The target is the molybdopterin synthase catalytic subunit from Pseudomonadota.

Target sequence: MKEFNITPNIVSLQSISAMVENNGIGARSVFEGIVRNTNDGHEVKKLEYECYESLAIKEGDQILDEAIEKFDLIDAFCVHRVGTLEIGETAVIVVTTSGHRDQSFKGCRYIIDEVKVRVPIWKKEHYADGETEWLKGAG

Starting binder sequence: DKESESDIIVKFAEKELEEIKKQPDKEYKKRVKVWIRWLNDLSAERVSSEEAKYLRKLAAEFEDLIEEIDQ

Predicted complex (target, then binder):
């Protein structure tokens, strides 16, 4: 199974795990991108994510197809949150499953690396001093 | 909905062009190729010939960027 989603709703591994069931699975890898309280020496207060949703889903779907083919994955899922996130909230989750662990590790890494480069997601960091800055990329 | 998305994509395309010209990173060619595809796809969807022309102009600027940096 394959799914790439963009959502304003809180994301958790539980919502993705319900979609990833198969008796042929021997390995599962999970990446979570979590909002931290610091970036480049600034204290980060909150993050705001924007994306171009229709292109994000199109690119995200292609990235998952590539990962499945390259690494012989059984399942590949990615969900990225948009809107305003608090410190400690999850911005992105990637889940891969495969028969053997190496493929799930490589697939998971491939997906997040390609999403950060190829998916039109931008984040606005809100610093404790009131300054803001738009940055390219997931995570 | 689509008009709001179009404004966002143009804003970030222009910003990306400037940033890559100043300091290309290791992955800039992948991003440029993605931008070219996006802008051409969006251009084909527009009813306004002026919007379509501007999107194609931006796509051409990304194409030129690869040649400029490689040269």
């Amino acid at each position: 199974m394959k799914e790439f989603n963009i959502t304003p709703n809180i994301v958790s591994l539980q919502s993705i795990s319900a979609m990833v069931e198969n008796n042929g699975i021997g390995a599962r890898s999970v990446f979570e991108g979590i909002v931290r309280n610091t970036n480049d020496g600034h204290e980060v207060k909150k993050l705001e994510y924007e994306c171009y949703e229709s292109l994000a889903i199109k690119e995200g779907d292609q990235i998952l197809d590539e990962a499945i083919e390259k690494f012989d994955l059984i399942d590949a899922f990615c969900v990225h949150r948009v809107g305003t996130l608090e410190i400690g909230e999850t911005a992105v989750i990637v889940v891969t499953t495969s028969g053997h662990r190496d493929q799930s590790f490589k697939g998971c890494r491939y997906i997040i690396d390609e999403v950060k480069v190829r998916v039109p997601i931008w984040k606005k960091e809100h610093y404790a001093d009131g300054e803001t800055e738009w940055l390219k990329g997931a995570g | 909905d689509k008009e709001s998305e179009s404004d966002i994509i143009v804003k970030f395309a222009e910003k990306e062009l400037e940033e890559i010209k100043k300091q290309p990173d290791k992955e800039y060619k992948k991003r440029v190729k993605v931008w070219i595809r996006w802008l051409n796809d969006l251009s084909a969807e527009r009813v306004s010939s002026e919007e379509a022309k501007y999107l194609r102009k931006l796509a051409a600027e990304f194409e030129d960027l690869i040649e400029e940096i490689d040269q």

Every structure and outcome here comes from a model's prediction, not from a laboratory measurement.

## Variant 1

What do p.Glu5Asn and p.Phe12Asn do to the starting design? In the binder's first helix, Glu5 rests against target Tyr52, and Phe12 against target Trp122 and Trp134.

Result: Predicted affinity is about the same, so the starting design remains the running best. The model cannot place this variant reliably, leaving no contacts to explain the outcome.

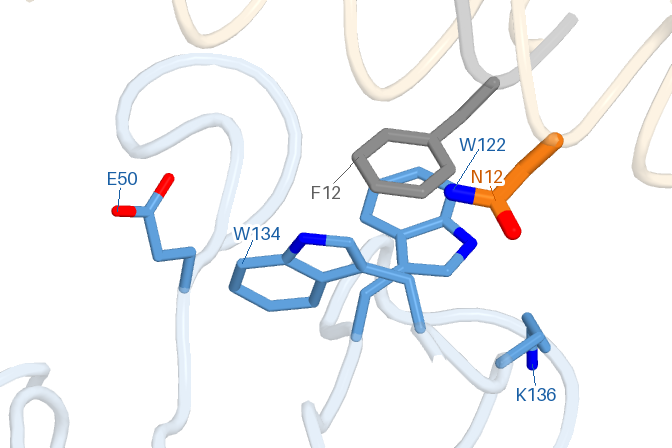
Binder change p.Phe12Asn, with the old side chain in gray, the new one in orange, and target Glu50, Trp122, Trp134 and Lys136 in blue. The close-ups each come from a single predicted structure, whose polar contacts are dashed; the discussion ignores those that don't recur across predictions.

## Variant 2

How does the binder fare with p.Ser4Arg and p.Leu42Ile? Ser4, in the first helix, makes no consistent contact with the target, while Leu42, in the second, lies against target Tyr52 and Leu55.

Result: It is predicted to bind better and becomes the running best. Arg4 grazes target Glu50, Ile42 keeps leucine's partners, and binder Ile8 now meets target Trp122. Charge attraction or a better fit of the branched isoleucine could be responsible.

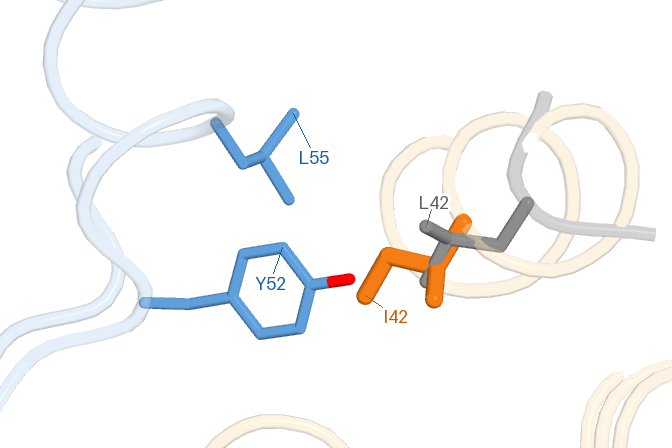
Binder change p.Leu42Ile beside target Tyr52 and Leu55.

## Variant 3

What follows from p.Arg31Lys and p.Ile42Leu in the second helix? Binder Arg31 sits near the similarly charged target Lys136, and Ile42 touches target Tyr52 and Leu55.

Result: Predicted affinity is lower, and neither change is kept. No dependable bound arrangement emerges. Together with variant 2, this suggests that isoleucine suits position 42 better than leucine, though neither comparison isolates it.

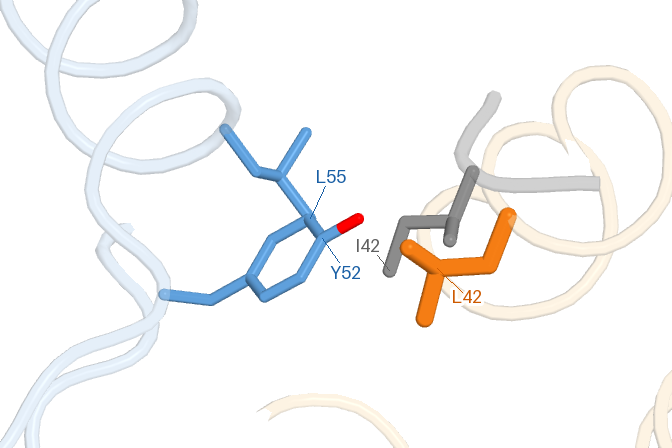
Binder change p.Ile42Leu with target Tyr52 and Leu55.

## Variant 4

Does p.Ile8Leu make a difference? Ile8, in the binder's first helix, leans on target Glu50 and Trp122.

Result: The change is predicted to be harmless, with no clear gain, and the running best keeps Ile8. Leu8 stays against target Glu50 but loses Trp122, so that contact seems dispensable in this design.

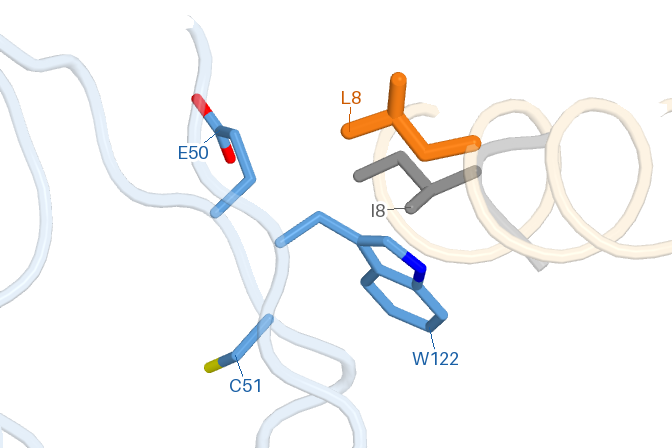
Binder change p.Ile8Leu near target Glu50, Cys51 and Trp122.

## Variant 5

What happens when the first helix takes p.Glu5Ser, p.Ile8Glu and p.Phe12Ser? Binder Glu5 touches target Tyr52 and hydrogen bonds to the backbone of target Glu53, despite their like charges. Ile8 meets target Glu50 and Trp122, and Phe12 meets target Trp122 and Trp134.

Result: The variant is predicted to bind far worse and is dropped. Its placement is uncertain. Plausibly, it strips nonpolar cover from the target's tryptophans while putting a negative charge near target Glu50.

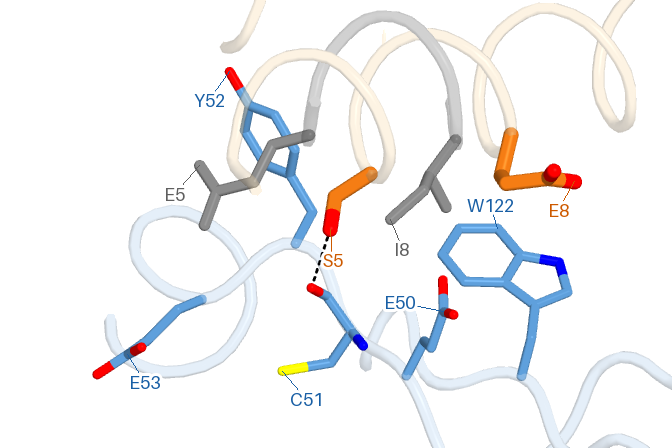
Binder changes p.Glu5Ser and p.Ile8Glu among target Glu50, Cys51, Tyr52, Glu53 and Trp122.

## Variant 6

How do p.Lys11Trp, p.Ile42Trp and p.Arg46Met affect the binder? Lys11, in the first helix, brushes target Trp134, and Ile42 rests on target Tyr52 and Leu55. Arg46, in a loop, hydrogen bonds to that same tyrosine.

Result: By the model, this variant is less likely to bind, so the running best stands. Without a reliable complex, the cause is open: tryptophan may be too bulky at position 42, or the loop's hydrogen bond may be missed.

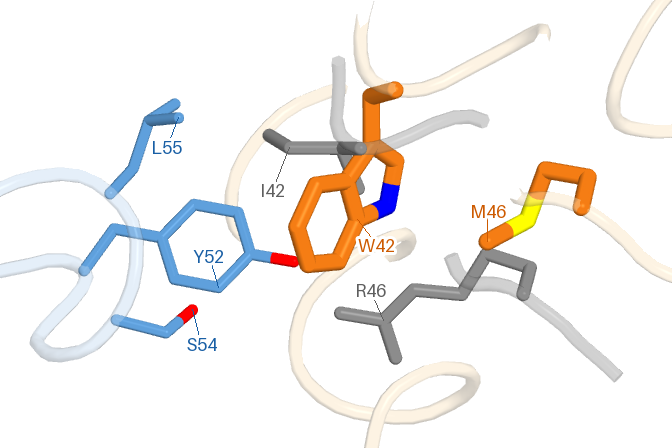
Binder changes p.Ile42Trp and p.Arg46Met beside target Tyr52, Ser54 and Leu55.

## Variant 7

What is the effect of p.Asp41Phe? Asp41, in the binder's second helix, forms a salt bridge with target Lys58 and lies near the negatively charged target Glu59.

Result: The change is predicted to be helpful and joins the running best. Phe41 lies against target Tyr52, Ser54, Leu55 and Lys58. Elsewhere, binder Trp35 gains contact with target Lys136 and binder Glu45 with target Tyr52, while binder Trp38 loses target Trp122. Burying the ring and removing a charge repulsion probably outweigh the lost salt bridge.

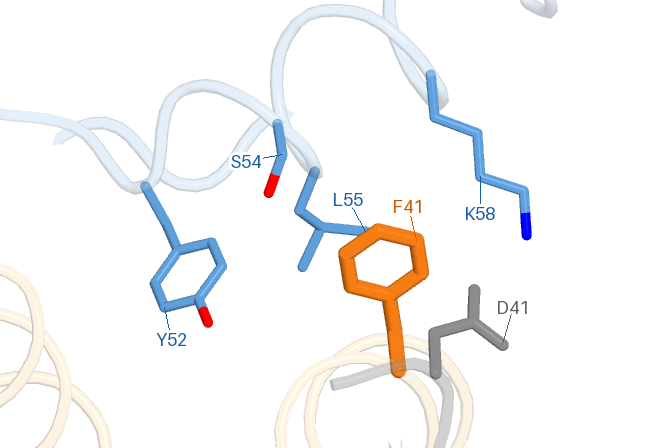
Binder change p.Asp41Phe with target Tyr52, Ser54, Leu55 and Lys58.

## Variant 8

What does p.Glu45Leu do, one turn farther along the helix? Binder Glu45 hydrogen bonds to target Tyr52 and Ser54 and also rests against the tyrosine.

Result: The change is predicted to be harmful, and Glu45 stays. Leu45 still touches target Tyr52, but its side chain cannot hydrogen bond, and binder Trp35 loses target Lys136. This spot appears to favor a partner for the target's two hydroxyl groups.

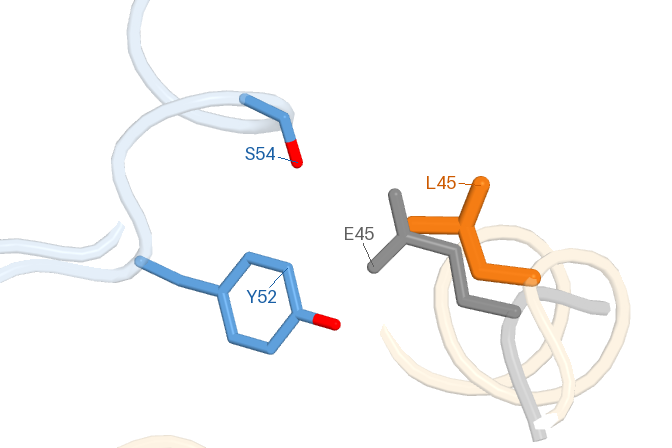
Binder change p.Glu45Leu next to target Tyr52 and Ser54.

## Variant 9

How does the design respond to p.Phe12Glu and p.Trp38Asp? Binder Phe12 contacts target Trp122, Trp134, Leu135 and Lys136. Trp38, in the second helix, sits among target Leu55, Arg118, Val119, Pro120 and Lys136 and hydrogen bonds to the arginine's backbone.

Result: Predicted affinity is far lower, and both changes are discarded. The model finds no convincing placement. Two large rings give way to acids that are costly to bury, which likely disrupts the nonpolar center of the interface, though each change's share is unknown.

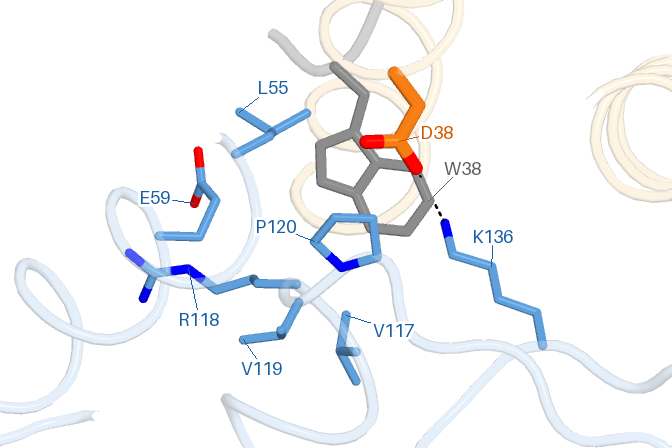
Binder change p.Trp38Asp amid target residues including Leu55, Arg118, Val119, Pro120 and Lys136.

## Variant 10

What comes of pairing p.Glu5Ser with p.Lys30Gln? Binder Glu5 now touches target Tyr52 and Trp122. Lys30, in the second helix, forms a salt bridge with target Glu114 and leans on target Val117.

Result: Predicted affinity is essentially unchanged, and the pair is not adopted. Ser5 keeps target Tyr52 and hydrogen bonds to the backbone of target Cys51. Gln30 keeps target Val117 without the salt bridge, and binder Trp35 loses target Lys136. The gains and losses may be small, or they may cancel.

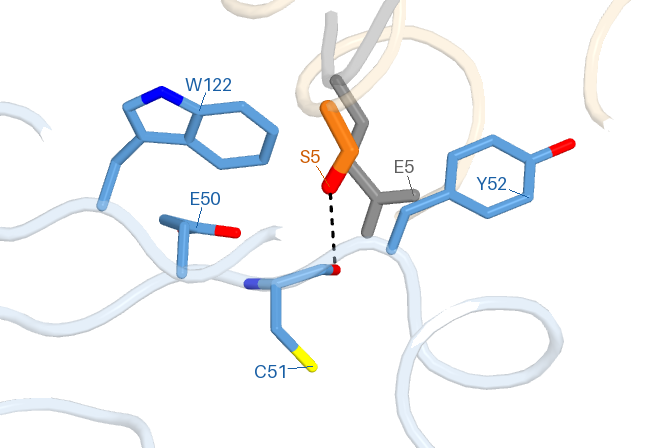
Binder change p.Glu5Ser near target Glu50, Cys51, Tyr52 and Trp122.

## Variant 11

What about p.Asp7Arg with p.Lys30Tyr? Asp7, in the binder's first helix, has no regular partner on the target, while Lys30 pairs with target Glu114 and touches target Val117.

Result: The model rates this variant more likely to bind, making it the running best. Tyr30 hydrogen bonds to target Glu114 and lies against it, Val117 and Arg118. Arg7 finds no lasting contact, and a salt bridge between binder Glu16 and target Lys136 disappears. The tyrosine's broader contact is a likely reason, although Arg7 could act through overall charge.

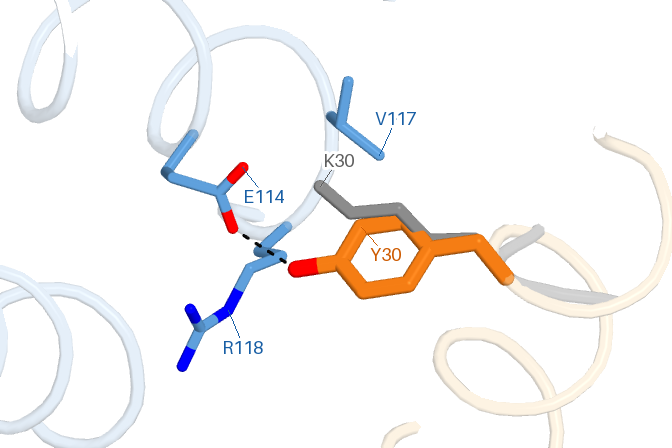
Binder change p.Lys30Tyr beside target Glu114, Val117 and Arg118.

## Variant 12

Where do p.Glu5Tyr, p.Glu45Met and p.Arg46Tyr lead? Binder Glu5 contacts target Tyr52 and Trp122, Glu45 hydrogen bonds to target Tyr52 and Ser54, and Arg46 only skims target Tyr52.

Result: The combination is predicted to bind worse and is set aside. Tyr5 adds target Glu50 to its partners, but Met45 makes only glancing contact with target Tyr52, and Tyr46 has no stable partner. Losing the hydrogen bonds at position 45 is a plausible cause, as in variant 8.

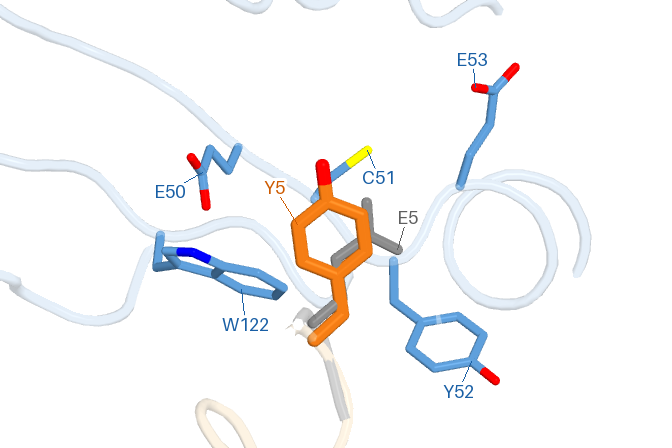
Binder change p.Glu5Tyr with target Glu50, Cys51, Tyr52, Glu53 and Trp122.

## Variant 13

What does p.Ile42Glu do on its own? Binder Ile42 sits against target Tyr52 and Leu55.

Result: The change is predicted to be very harmful, so Ile42 remains. Glu42 touches and hydrogen bonds to target Tyr52 but loses Leu55. Binder Glu45 loses its hydrogen bonds to target Tyr52 and Ser54, and binder Glu5 loses target Trp122. A charge probably fits this nonpolar spot poorly and may also repel Glu45.

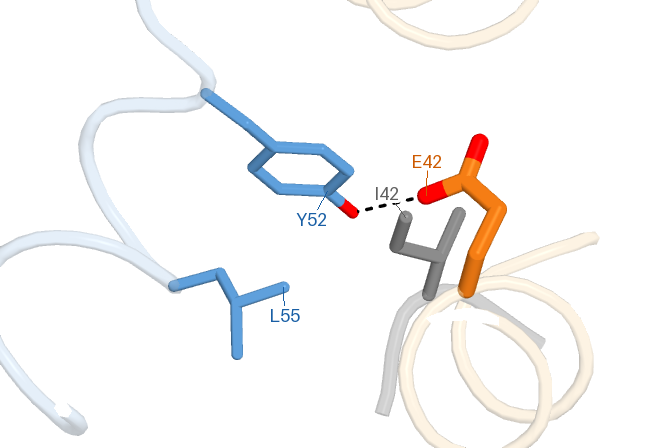
Binder change p.Ile42Glu next to target Tyr52 and Leu55.

## Variant 14

How do p.Ile9Ala, p.Phe12Val and p.Ala13Leu play out in the first helix? Binder Ile9 touches target Tyr52 and Trp122, and Phe12 touches target Trp122, Trp134, Leu135 and Lys136. Ala13 makes no persistent contact with the target.

Result: Predicted affinity is higher, and all three changes enter the running best. Ala9 keeps target Trp122, Val12 keeps all its partners but Leu135, and Leu13 gains none. Binder Glu5 trades target Trp122 for Cys51 and a hydrogen bond to the backbone of target Glu53, near that residue's like charge. Smaller side chains may let the helix settle differently, but no single change can be credited.

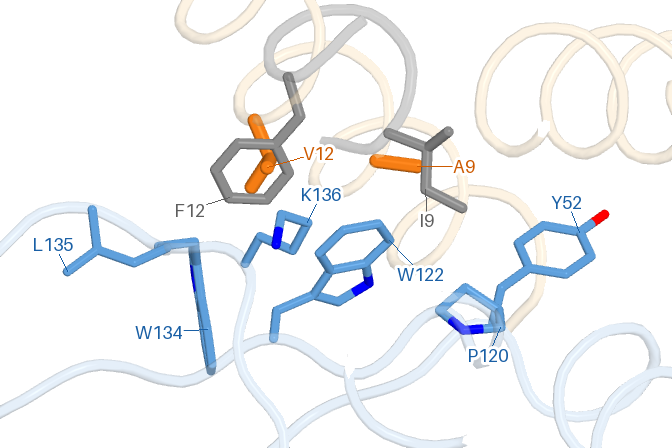
Binder changes p.Phe12Val and p.Ile9Ala among target Tyr52, Pro120, Trp122, Trp134, Leu135 and Lys136.

## Variant 15

What happens with p.Trp38Met and p.Arg46Val? Binder Trp38 contacts target Leu55, Arg118, Val119, Pro120, Trp122 and Lys136 and hydrogen bonds to the arginine's backbone. Binder Arg46 just brushes target Tyr52.

Result: The variant is predicted to bind about equally well, and the running best is unchanged. Met38 retains only target Leu55, Arg118 and Pro120, Val46 has no regular partner, and binder Phe41 loses target Ser54. Methionine may preserve the nonpolar contacts that matter most, which the aspartate of variant 9 presumably cannot.

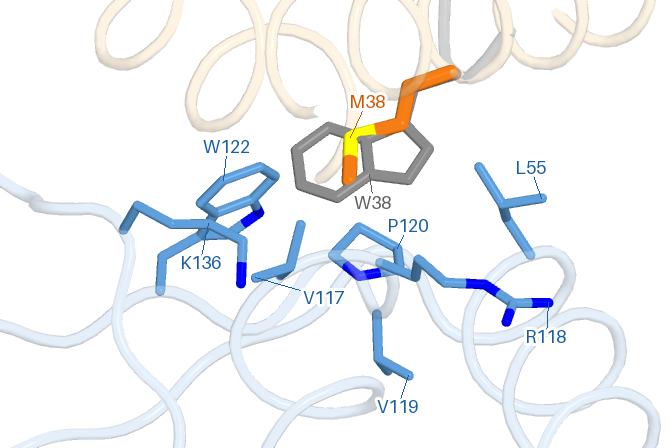
Binder change p.Trp38Met with target Leu55, Val117, Arg118, Val119, Pro120, Trp122 and Lys136.

## Variant 16

What if p.Trp38Met comes with p.Ile8Leu and p.Glu45Asp? Binder Trp38 has the contacts just described, and Ile8 meets target Glu50, Trp122 and Trp134. Binder Glu45 rests on target Tyr52 and hydrogen bonds to it and to Ser54.

Result: Predicted affinity is lower, and none of the changes is kept. Leu8 and Asp45 preserve their predecessors' contacts, while Met38 again reaches only target Leu55, Arg118 and Pro120. Binder Glu5 loses target Cys51, and binder Phe41 loses target Ser54. The contacts do not single out a cause: the shorter aspartate may strain the fit, or small costs may add up.

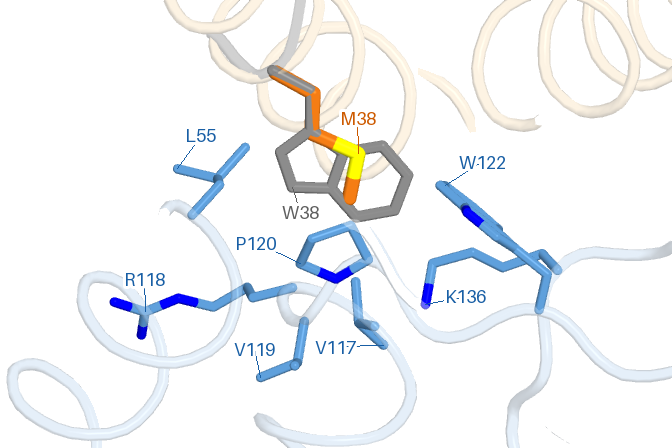
Binder change p.Trp38Met among target residues including Leu55, Arg118, Pro120 and Trp122.

## What the predictions favor

The best design overall is variant 14, which is predicted to bind far better than the starting design and has a confidently modelled interface. It carries p.Ser4Arg, p.Asp7Arg, p.Ile9Ala, p.Phe12Val, p.Ala13Leu, p.Lys30Tyr, p.Asp41Phe and p.Leu42Ile.

Final binder sequence: DKERESRIAVKVLEKELEEIKKQPDKEYKYRVKVWIRWLNFISAERVSSEEAKYLRKLAAEFEDLIEEIDQ

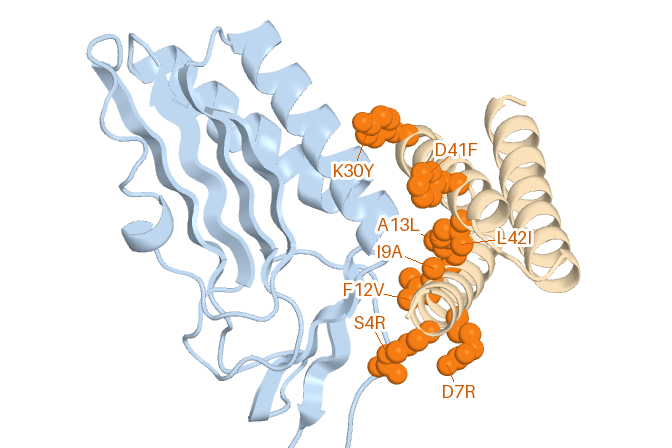
The whole final complex, with the target in pale blue, the binder in pale orange and the side chains that differ from the start as orange spheres.

The clearest preferences, each supported by a single change, lie around target Tyr52, Ser54 and Leu55. There the predictions favor an aromatic ring at binder position 41, a compact nonpolar side chain such as isoleucine at 42, and a hydrogen bonding glutamate at 45.

Other preferences are inferred from combined changes. Binder position 38 suits a large nonpolar residue against target Leu55, Arg118 and Pro120, with tryptophan reaching farthest and methionine tolerated in one of two combinations. Tyrosine at binder position 30 appears to suit target Glu114, Val117 and Arg118. In the first helix, the predictions favor small or medium nonpolar residues at 8, 9 and 12 over the patch formed by target Trp122 and Trp134, and binder Arg4 ends up in a salt bridge with target Glu50.

The predictions argue against an acid at binder position 42, and probably against tryptophan there. They also disfavor a nonpolar residue at 45, and combinations that put acids in place of the nonpolar residues at 8, 12 and 38.